# Reading a minibinder's interface with an NlpC/P60 domain

Target, an NlpC/P60 domain-containing protein from Burkholderiales: MSVDIRKLDALVGRAHGPQYDCADLAMDAARELFGREIVLPSARPRPQGTRSQATALLRAMGELARPVAEPQDGDLVLMALKGCEIAGHVGTWLHVNYSPHVLHTSLAMGYAGLTRLDELPRYGIRVEGFYRWID

Starting minibinder, 86 residues: MKEEDIYVLALPKRREKLPAPDDKHVWYEFVLDGPGYDKDNKPLLFPREYIVDVLAPKTATKAEALKEAKKRLIKIVLKAVKELEQ

The two are predicted to dock like this:
Amino acid sequence: MSVDIRKLDALVGRAHGPQYDCADLAMDAARELFGREIVLPSARPRPQGTRSQATALLRAMGELARPVAEPQDGDLVLMALKGCEIAGHVGTWLHVNYSPHVLHTSLAMGYAGLTRLDELPRYGIRVEGFYRWID
Amino acid sequence: MKEEDIYVLALPKRREKLPAPDDKHVWYEFVLDGPGYDKDNKPLLFPREYIVDVLAPKTATKAEALKEAKKRLIKIVLKAVKELEQ
């Protein structure tokens, strides 16, 4: 296990809300777990609708990160939430407790948590790809 | 070893709602990663997932209910760890 479990535990359980969403958690995870400052769409108030958020995420992924086939700790996971046609949801890939998980938060979850990658379809979540920040 | 030295990861819960005993409460079901971990990221018990049901006021957030679930599991883990050290 490469991540500091105390730092991870401080991220897990943070309340999801108008001031704290998946992009905020992903930036906090990069900084707190991996010492990396990354930039994701964080404007407030948020753009209305999932298409505007997805467009901002896709632009950020295409300019600041590269796709990877085999994810590692700290890589971004781009996802489409249940009922969403396009990917507007992001999380952080972590190998925890002997299996890959994504650290993410959503309105449906209500808090920041770990979901096993193989359980994402159970929640109607589709993985679109894995991305690594360009240094 | 102290309670603050034990950490439990919260796994996403299944979103199955159980009938509440009255109209002021709601059940939350959490899947928590036990055992706890010590300050060196070593597991304190054999790895397993725990299902913890929390009866919470309707005014409580999911995040608040999760804190209660973690508190319950940490106490169980700490007790088990102390028994193994004897």
């Amino acid at each position: 296990m490469s991540v500091d479990i105390r730092k991870l535990d401080a991220l897990v359980g943070r309340a999801h809300g108008p001031q704290y969403d998946c992009a905020d958690l992903a930036m906090d995870a990069a900084r707190e777990l991996f010492g990396r400052e990354i930039v994701l769409p964080s404007a407030r108030p948020r753009p209305q609708g999932t298409r505007s958020q997805a467009t901002a995420l896709l632009r950020a992924m295409g300019e600041l990160a590269r796709p990877v086939a085999e994810p590692q700790d700290g890589d971004l996971v781009l996802m489409a939430l249940k009922g969403c046609e396009i990917a507007g949801h992001v999380g952080t890939w972590l190998h925890v407790n002997y299996s890959p998980h994504v650290l993410h938060t959503s309105l449906a979850m209500g808090y920041a948590g770990l979901t096993r990658l193989d359980e994402l379809p159970r929640y109607g979540i589709r993985v679109e790809g894995f991305y690594r920040w360009i240094d | 070893m102290k309670e603050e030295d034990i950490y439990v990861l919260a796994l996403p819960k299944r979103r199955e709602k159980l009938p509440a005993p009255d109209d002021k409460h709601v059940w939350y079901e959490f899947v928590l990663d036990g055992p706890g971990y010590d300050k060196d990221n070593k597991p304190l018990l054999f790895p397993r997932e725990y299902i913890v049901d929390v009866l919470a006021p309707k005014t409580a957030t999911k995040a608040e209910a999760l804190k209660e679930a973690k508190k319950r599991l940490i106490k169980i883990v700490l007790k088990a760890v102390k028994e193994l050290e004897q």

The site includes the target's N-terminal helix (Ile5, Leu8, Asp9), loops bearing Asn97, Tyr98 and Tyr111, and a strand bearing Leu114. All structures and outcomes here are computed predictions, untested by experiment. Each trial edits the current lead, initially the starting minibinder, and is judged against it.

## Helix and loop contacts

Binder Phe46 has no lasting target contact, while helical Lys62 hydrogen-bonds to the target's Ala108 backbone and rests against its Tyr111. Is the p.Phe46Pro + p.Lys62Pro variant predicted to be a poorer binder than the current lead? Yes, far poorer, with no reliable placement on the target. Proline cannot reproduce lysine's hydrogen bond and may strain the helix, though either edit could be responsible.

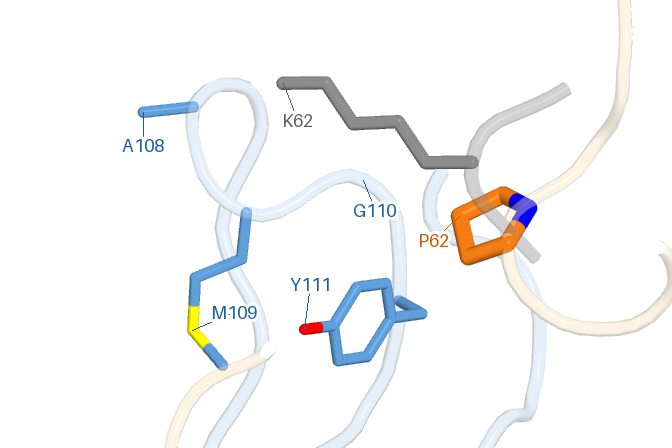
The p.Lys62Pro edit overlaid on the earlier pose near target Ala108 and Tyr111, with the old side chain gray, the new one orange and target residues blue. In every panel, a dashed line is a polar contact in that particular model; a bond that most other predictions lack is treated as absent in the text.

Binder Leu9, in a loop, nestles against target Leu8 and Leu114. Suppose p.Leu9Ala were present: would predicted binding weaken? Yes, it would, and the docking becomes uncertain. Alanine is probably too short to cover these hydrophobic residues.

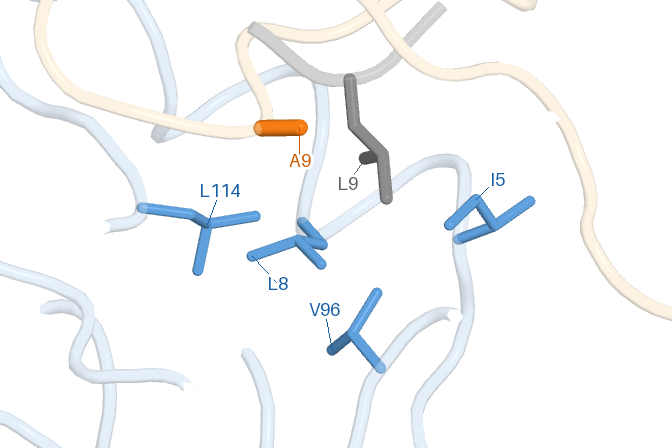
The p.Leu9Ala edit overlaid on the earlier pose near target Leu8 and Leu114.

Two other binder loop residues, Tyr37 and Pro47, lie against target Ile5 and Tyr98, respectively. For predicted binding, is p.Tyr37Phe + p.Pro47Glu an upgrade or a downgrade? A large downgrade, leaving no trustworthy pose. Losing a hydroxyl, or replacing a rigid ring with a flexible, charged side chain, could each be the cause.

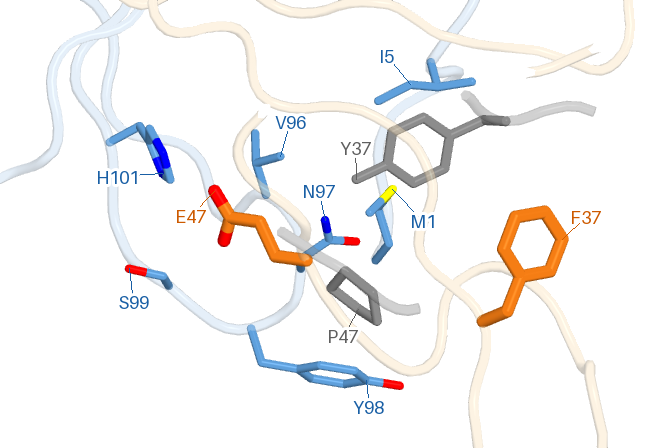
The p.Tyr37Phe + p.Pro47Glu edits with target Ile5, Asn97 and Tyr98.

The binder's loop residue Tyr7 covers target Ile5, Arg6 and Asp9. Is the p.Tyr7Phe variant expected to be a poorer binder? Yes, much poorer, and it finds no dependable position. Only a hydroxyl is removed, so that group appears to matter, although the contacts do not show why.

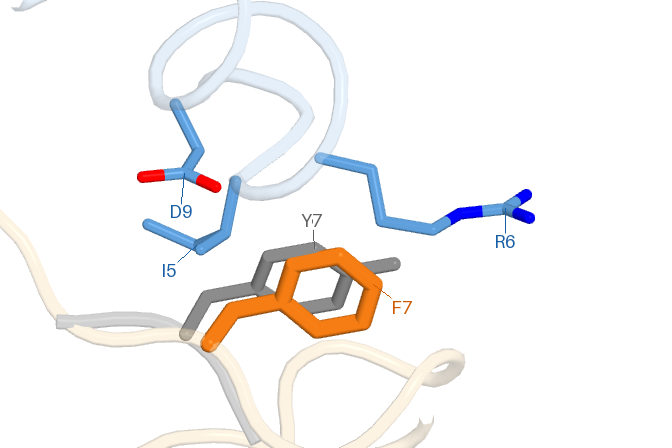
The p.Tyr7Phe edit with target Ile5, Arg6 and Asp9.

## Around target Leu114 and the N-terminus

Binder loop residues Leu11 and Pro12 both lean on target Leu114. Suppose p.Leu11Lys + p.Pro12Gly were present: would predicted binding weaken? No, it would strengthen, and this variant becomes the current lead. Lys11 hydrogen-bonds to target His101 and, through its backbone, to Tyr111, despite nearing the positive Arg116. Gly12 forms a backbone-to-backbone hydrogen bond with target Leu114, while binder Pro47 leaves target Tyr98. Glycine's flexibility may let the loop meet the strand, but the edits share the credit.

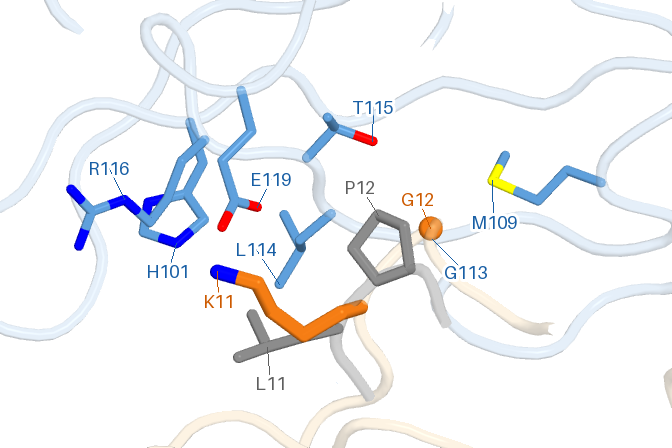
The p.Leu11Lys + p.Pro12Gly edits with target His101, Leu114 and Arg116.

Binder Gly12 now holds that bond to target Leu114, whereas binder Arg14, on a strand, makes no persistent contact. For predicted binding, is p.Gly12Ala + p.Arg14Met an upgrade or a downgrade? A steep downgrade, with no convincing complex. Even a methyl group may crowd position 12 or restrict its backbone, though Met14 could contribute.

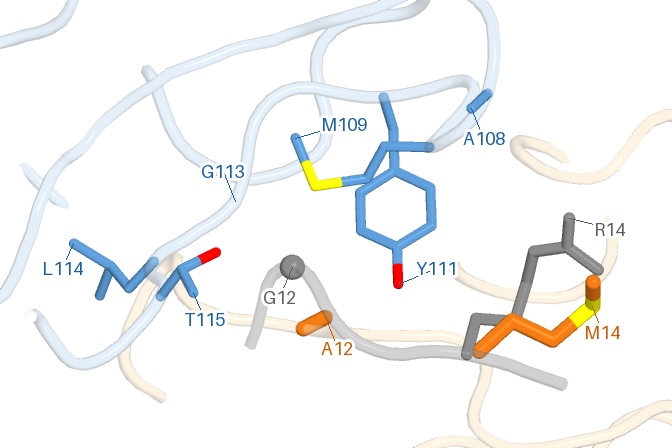
The p.Gly12Ala + p.Arg14Met edits overlaid on the earlier pose near target Tyr111 and Leu114.

Binder Leu9 currently touches target Ile5, Leu8 and Leu114, near Gly12's bond to Leu114. Is the p.Leu9His + p.Gly12Phe variant modelled as a poorer binder? Yes, far poorer, and its placement is unresolved. Polar histidine probably suits this oily patch badly, and phenylalanine may not fit where glycine sits; either could suffice.

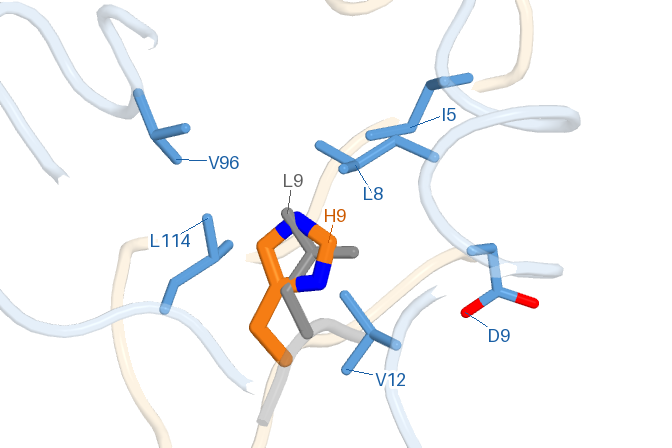
The p.Leu9His edit with target Ile5, Leu8 and Leu114.

Binder Lys11 bonds to target His101 and Tyr111 near Arg116, and the binder's strand residue Glu49 lies near the similarly negative target Glu119. Suppose p.Lys11Ser + p.Glu49Lys were present: would predicted binding weaken? Yes, sharply, with no credible pose remaining. Both edits should ease like-charge pairings, so simple charge matching does not explain the result.

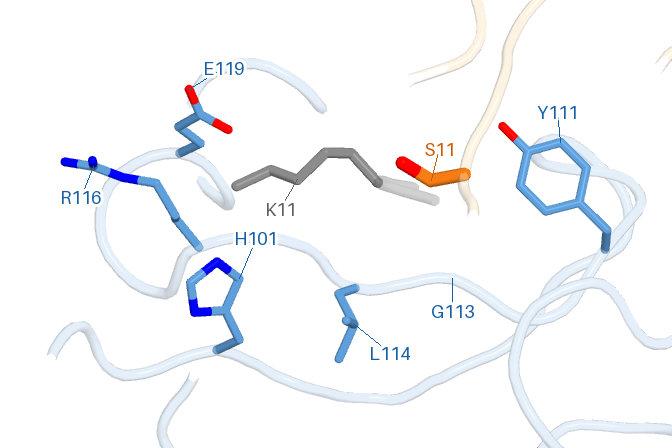
The p.Lys11Ser edit overlaid on the earlier pose near target His101, Arg116 and Glu119.

Binder Ala10 pairs its backbone with target Leu114's. Binder Asn41, in another loop, touches target Met1 and Ile5 and hydrogen-bonds to Ser2 and the backbones of Val3 and Ile5. For predicted binding, is p.Ala10Ser + p.Asn41Gly an upgrade or a downgrade? A major downgrade, without a settled position. Losing the amide that grips the target's N-terminus is the likelier cause, although neither edit is tested alone.

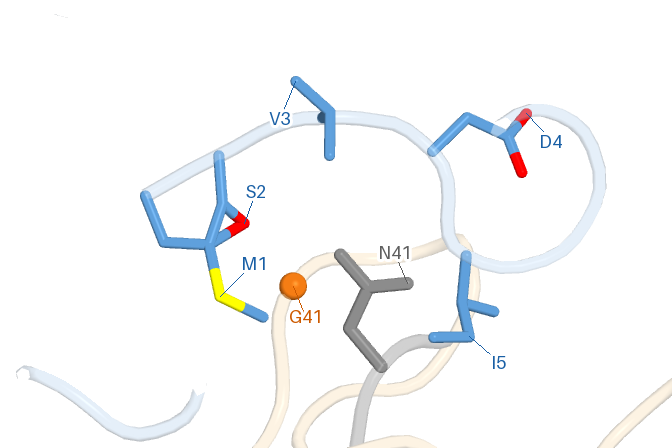
The p.Asn41Gly edit overlaid on the earlier pose near target Met1, Ser2, Val3 and Ile5.

Binder Lys11 still bonds to target His101 and Tyr111, while nearby Lys13 only grazes target Tyr111 and Tyr123. Is the p.Lys11Ser + p.Lys13Leu variant predicted to be a poorer binder? No, a better one, and it becomes the current lead. Ser11 merely brushes target Leu114 and Thr115. Leu13 settles against target Tyr111, and its backbone hydrogen-bonds to both tyrosines. Less positive charge near target Arg116 and added nonpolar contact may help. Since Ser11 fares badly alongside Lys49, its partner edit evidently matters.

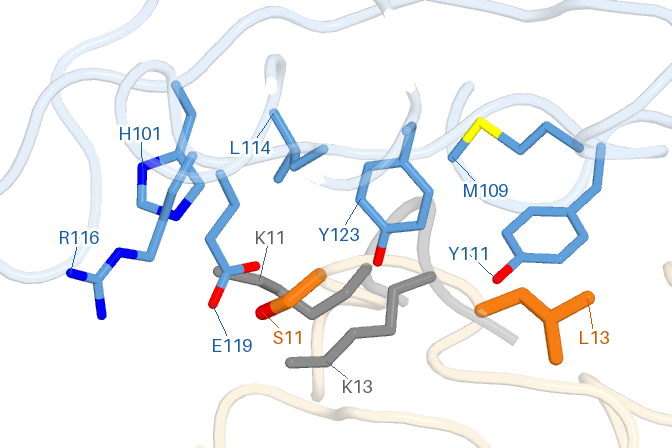
The p.Lys11Ser + p.Lys13Leu edits with target Tyr111, Leu114, Arg116 and Tyr123.

## Around target Asn97, Asp9 and Tyr111

The binder's loop residue Pro35 only skims target Asn97. Suppose p.Pro35Ala were present: would predicted binding weaken? Yes, it would. Ala35 keeps no regular contact, and binder Leu9 and Ala10 both lose hold of target Leu114. Proline's rigidity may position the binder, so that its removal is felt at a distance.

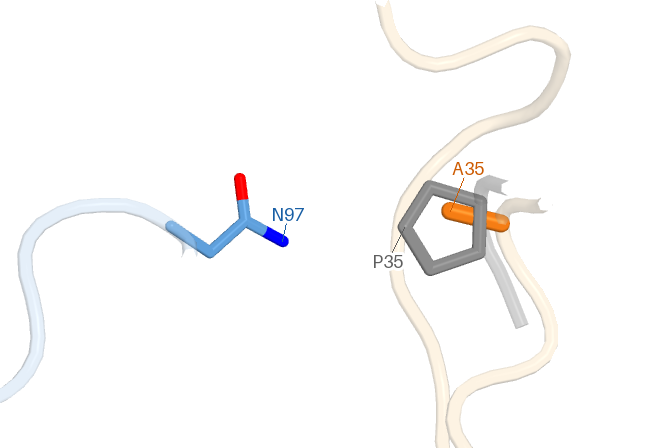
The p.Pro35Ala edit with target Asn97.

Binder Lys70, on the helix, forms a salt bridge with target Asp9. For predicted binding, is p.Lys70Arg an upgrade or a downgrade? An upgrade, carried forward as the current lead. Arg70 keeps the bridge, touches target Val12 and hydrogen-bonds to its backbone. Binder Asp33 and Tyr37 also gain hydrogen bonds to target Asn97. Arginine's longer reach and broad guanidinium group probably let it serve Asp9 and Val12 together.

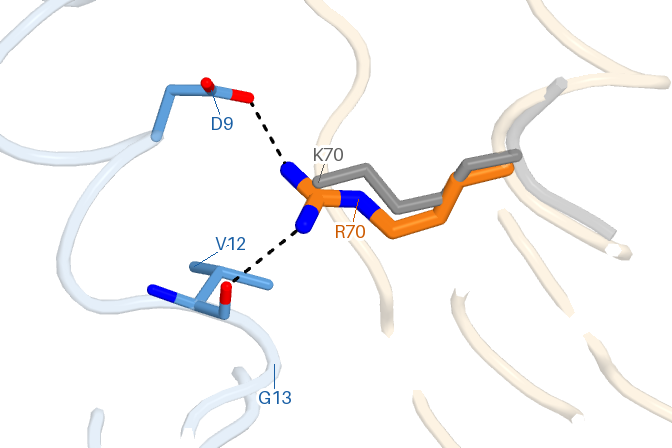
The p.Lys70Arg edit with target Asp9, Val12 and Gly13.

Binder Phe30, on a strand, and Leu66, on the helix, both press against target Tyr111. Is the p.Phe30Ile + p.Leu66Ile variant expected to be a poorer binder? Yes, much poorer. Ile66 keeps the contact but Ile30 does not, and binder Asp33 and Tyr37 lose their hydrogen bonds to target Asn97. The missing aromatic ring is a plausible cause, though isoleucine's branching could also disturb the helix.

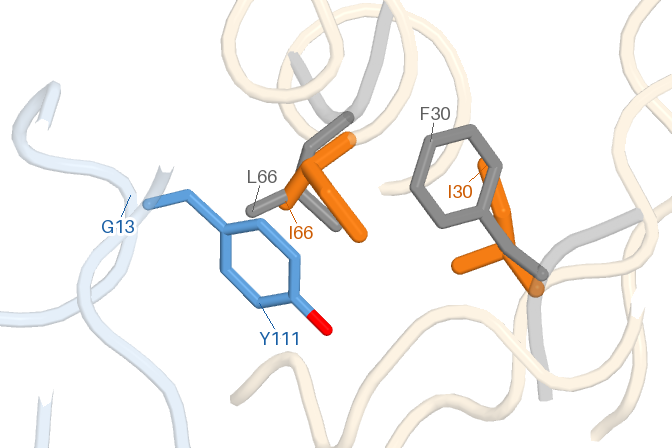
The p.Phe30Ile + p.Leu66Ile edits with target Gly13 and Tyr111.

The backbone of binder strand residue Asp33 hydrogen-bonds to target Asn97, and the binder's helical Ala63 touches target Ala15. Suppose p.Asp33Glu + p.Ala63Leu were present: would predicted binding weaken? Yes, greatly. Glu33 bonds to target Asn97 and His101, and Leu63 reaches target Gly13 as well as Ala15, but binder Arg70 loses target Val12. The larger side chains may shift the binder, gaining contacts at the expense of more useful ones.

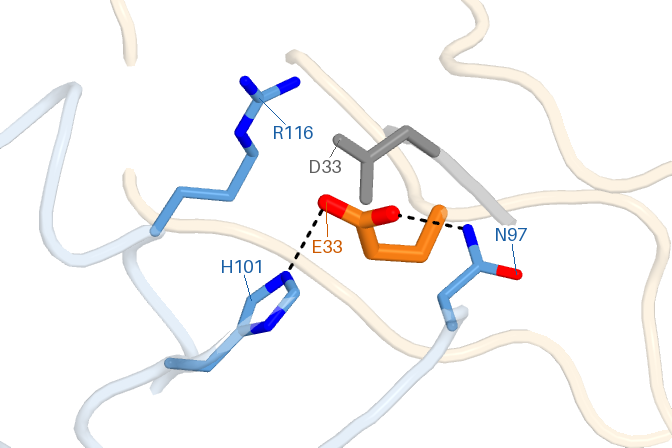
The p.Asp33Glu edit with target Asn97, His101 and Arg116.

Binder Tyr37 now lies against target Met1 and Ile5 and hydrogen-bonds to Asn97, while binder Pro47 again meets target Tyr98. For predicted binding, is p.Tyr37Ile + p.Pro47Phe an upgrade or a downgrade? A large downgrade. Ile37 has no sustained contact and Phe47 scarcely reaches target Asn97, although binder Phe46 picks up target Asn97 and Tyr98. Isoleucine lacks tyrosine's reach and hydroxyl, but both trials at position 37 also replace Pro47, so the blame cannot be separated.

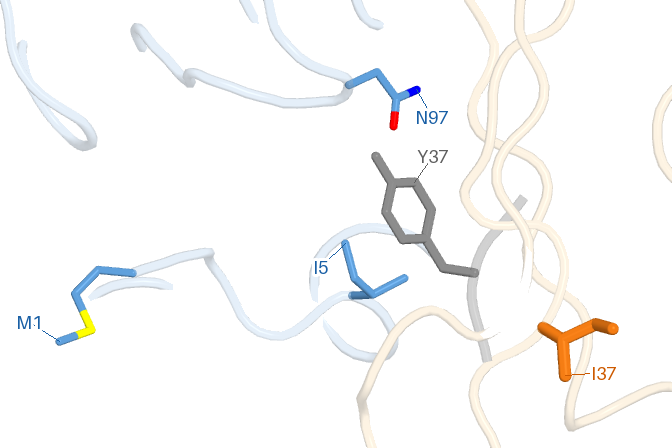
The p.Tyr37Ile edit with target Met1, Ile5 and Asn97.

## The helix face and hydrophobic patches

Binder Lys62 bonds to the target's Ala108 backbone and lies along its Gly110 and Tyr111, while binder Ala63 meets target Ala15. Is the p.Lys62Phe + p.Ala63Ser variant predicted to be a poorer binder? Yes, far poorer, with no well-defined docking. Like proline, phenylalanine lacks lysine's hydrogen-bonding amine, which may explain both results at position 62. Polar Ser63 could also hurt.

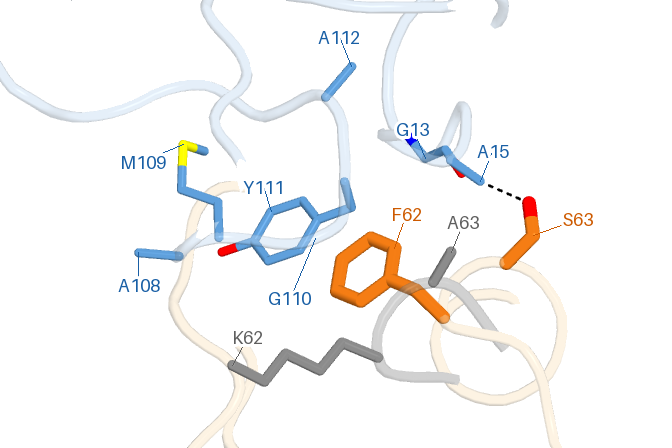
The p.Lys62Phe + p.Ala63Ser edits with target Ala15, Ala108, Gly110 and Tyr111.

Binder Leu9 sits among target Ile5, Leu8, Val96 and Leu114, and the binder's loop residue Pro43 hardly reaches target Tyr98. Suppose p.Leu9Ile + p.Pro43Trp were present: would predicted binding weaken? No, it would improve, and this variant becomes the current lead. Ile9 keeps the hydrophobic patch, trading target Val96 for Asp9. Trp43 lies against target Asn97 and Tyr98 and hydrogen-bonds to Asn97, while binder Pro47 leaves Tyr98. The indole's broad face and NH plausibly suit this loop, though neither edit is isolated.

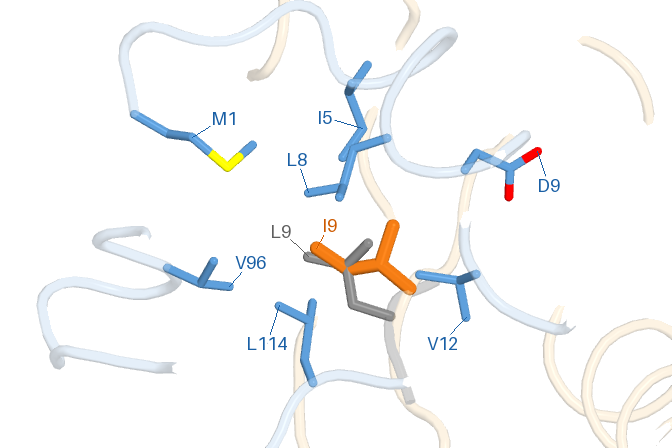
The p.Leu9Ile edit with target Ile5, Leu8, Asp9, Val96 and Leu114.

## The whole interface

The best design overall carries p.Leu9Ile + p.Leu11Ser + p.Pro12Gly + p.Lys13Leu + p.Pro43Trp + p.Lys70Arg. It is predicted to bind far better than the starting minibinder, with a confidently modelled interface.

Final sequence: MKEEDIYVIASGLRREKLPAPDDKHVWYEFVLDGPGYDKDNKWLLFPREYIVDVLAPKTATKAEALKEARKRLIKIVLKAVKELEQ

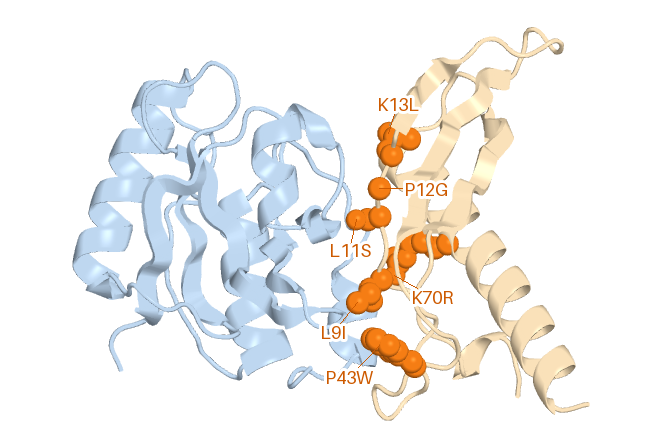
The final complex, with the target pale blue, the binder pale orange and side chains that differ from the start as orange spheres.

Along the target's N-terminal segment, the predictions favor tyrosine at binder position 7, a sizeable aliphatic residue at 9 that also reaches target Leu114, and an amide at 41 for the exposed backbone. Arginine at binder position 70 joins target Asp9 and Val12. Beside target Leu114, they favor a loop with Ser11, Gly12 and Leu13, although these arrive in paired edits.

At target Asn97 and Tyr98, the favored binder residues are rigid Pro35 and the hydrogen-bonding aromatics Tyr37 and Trp43. Around target Tyr111, the predictions support keeping binder Phe30, Lys62 and Leu66, with small Ala63 facing target Ala15.

Single edits argue against shrinking binder position 9, removing Tyr7's hydroxyl or loosening Pro35. Paired edits warn, less conclusively, against enlarging Gly12 or Ala63, stripping Asn41's amide and replacing Lys62 with a side chain that cannot hydrogen-bond.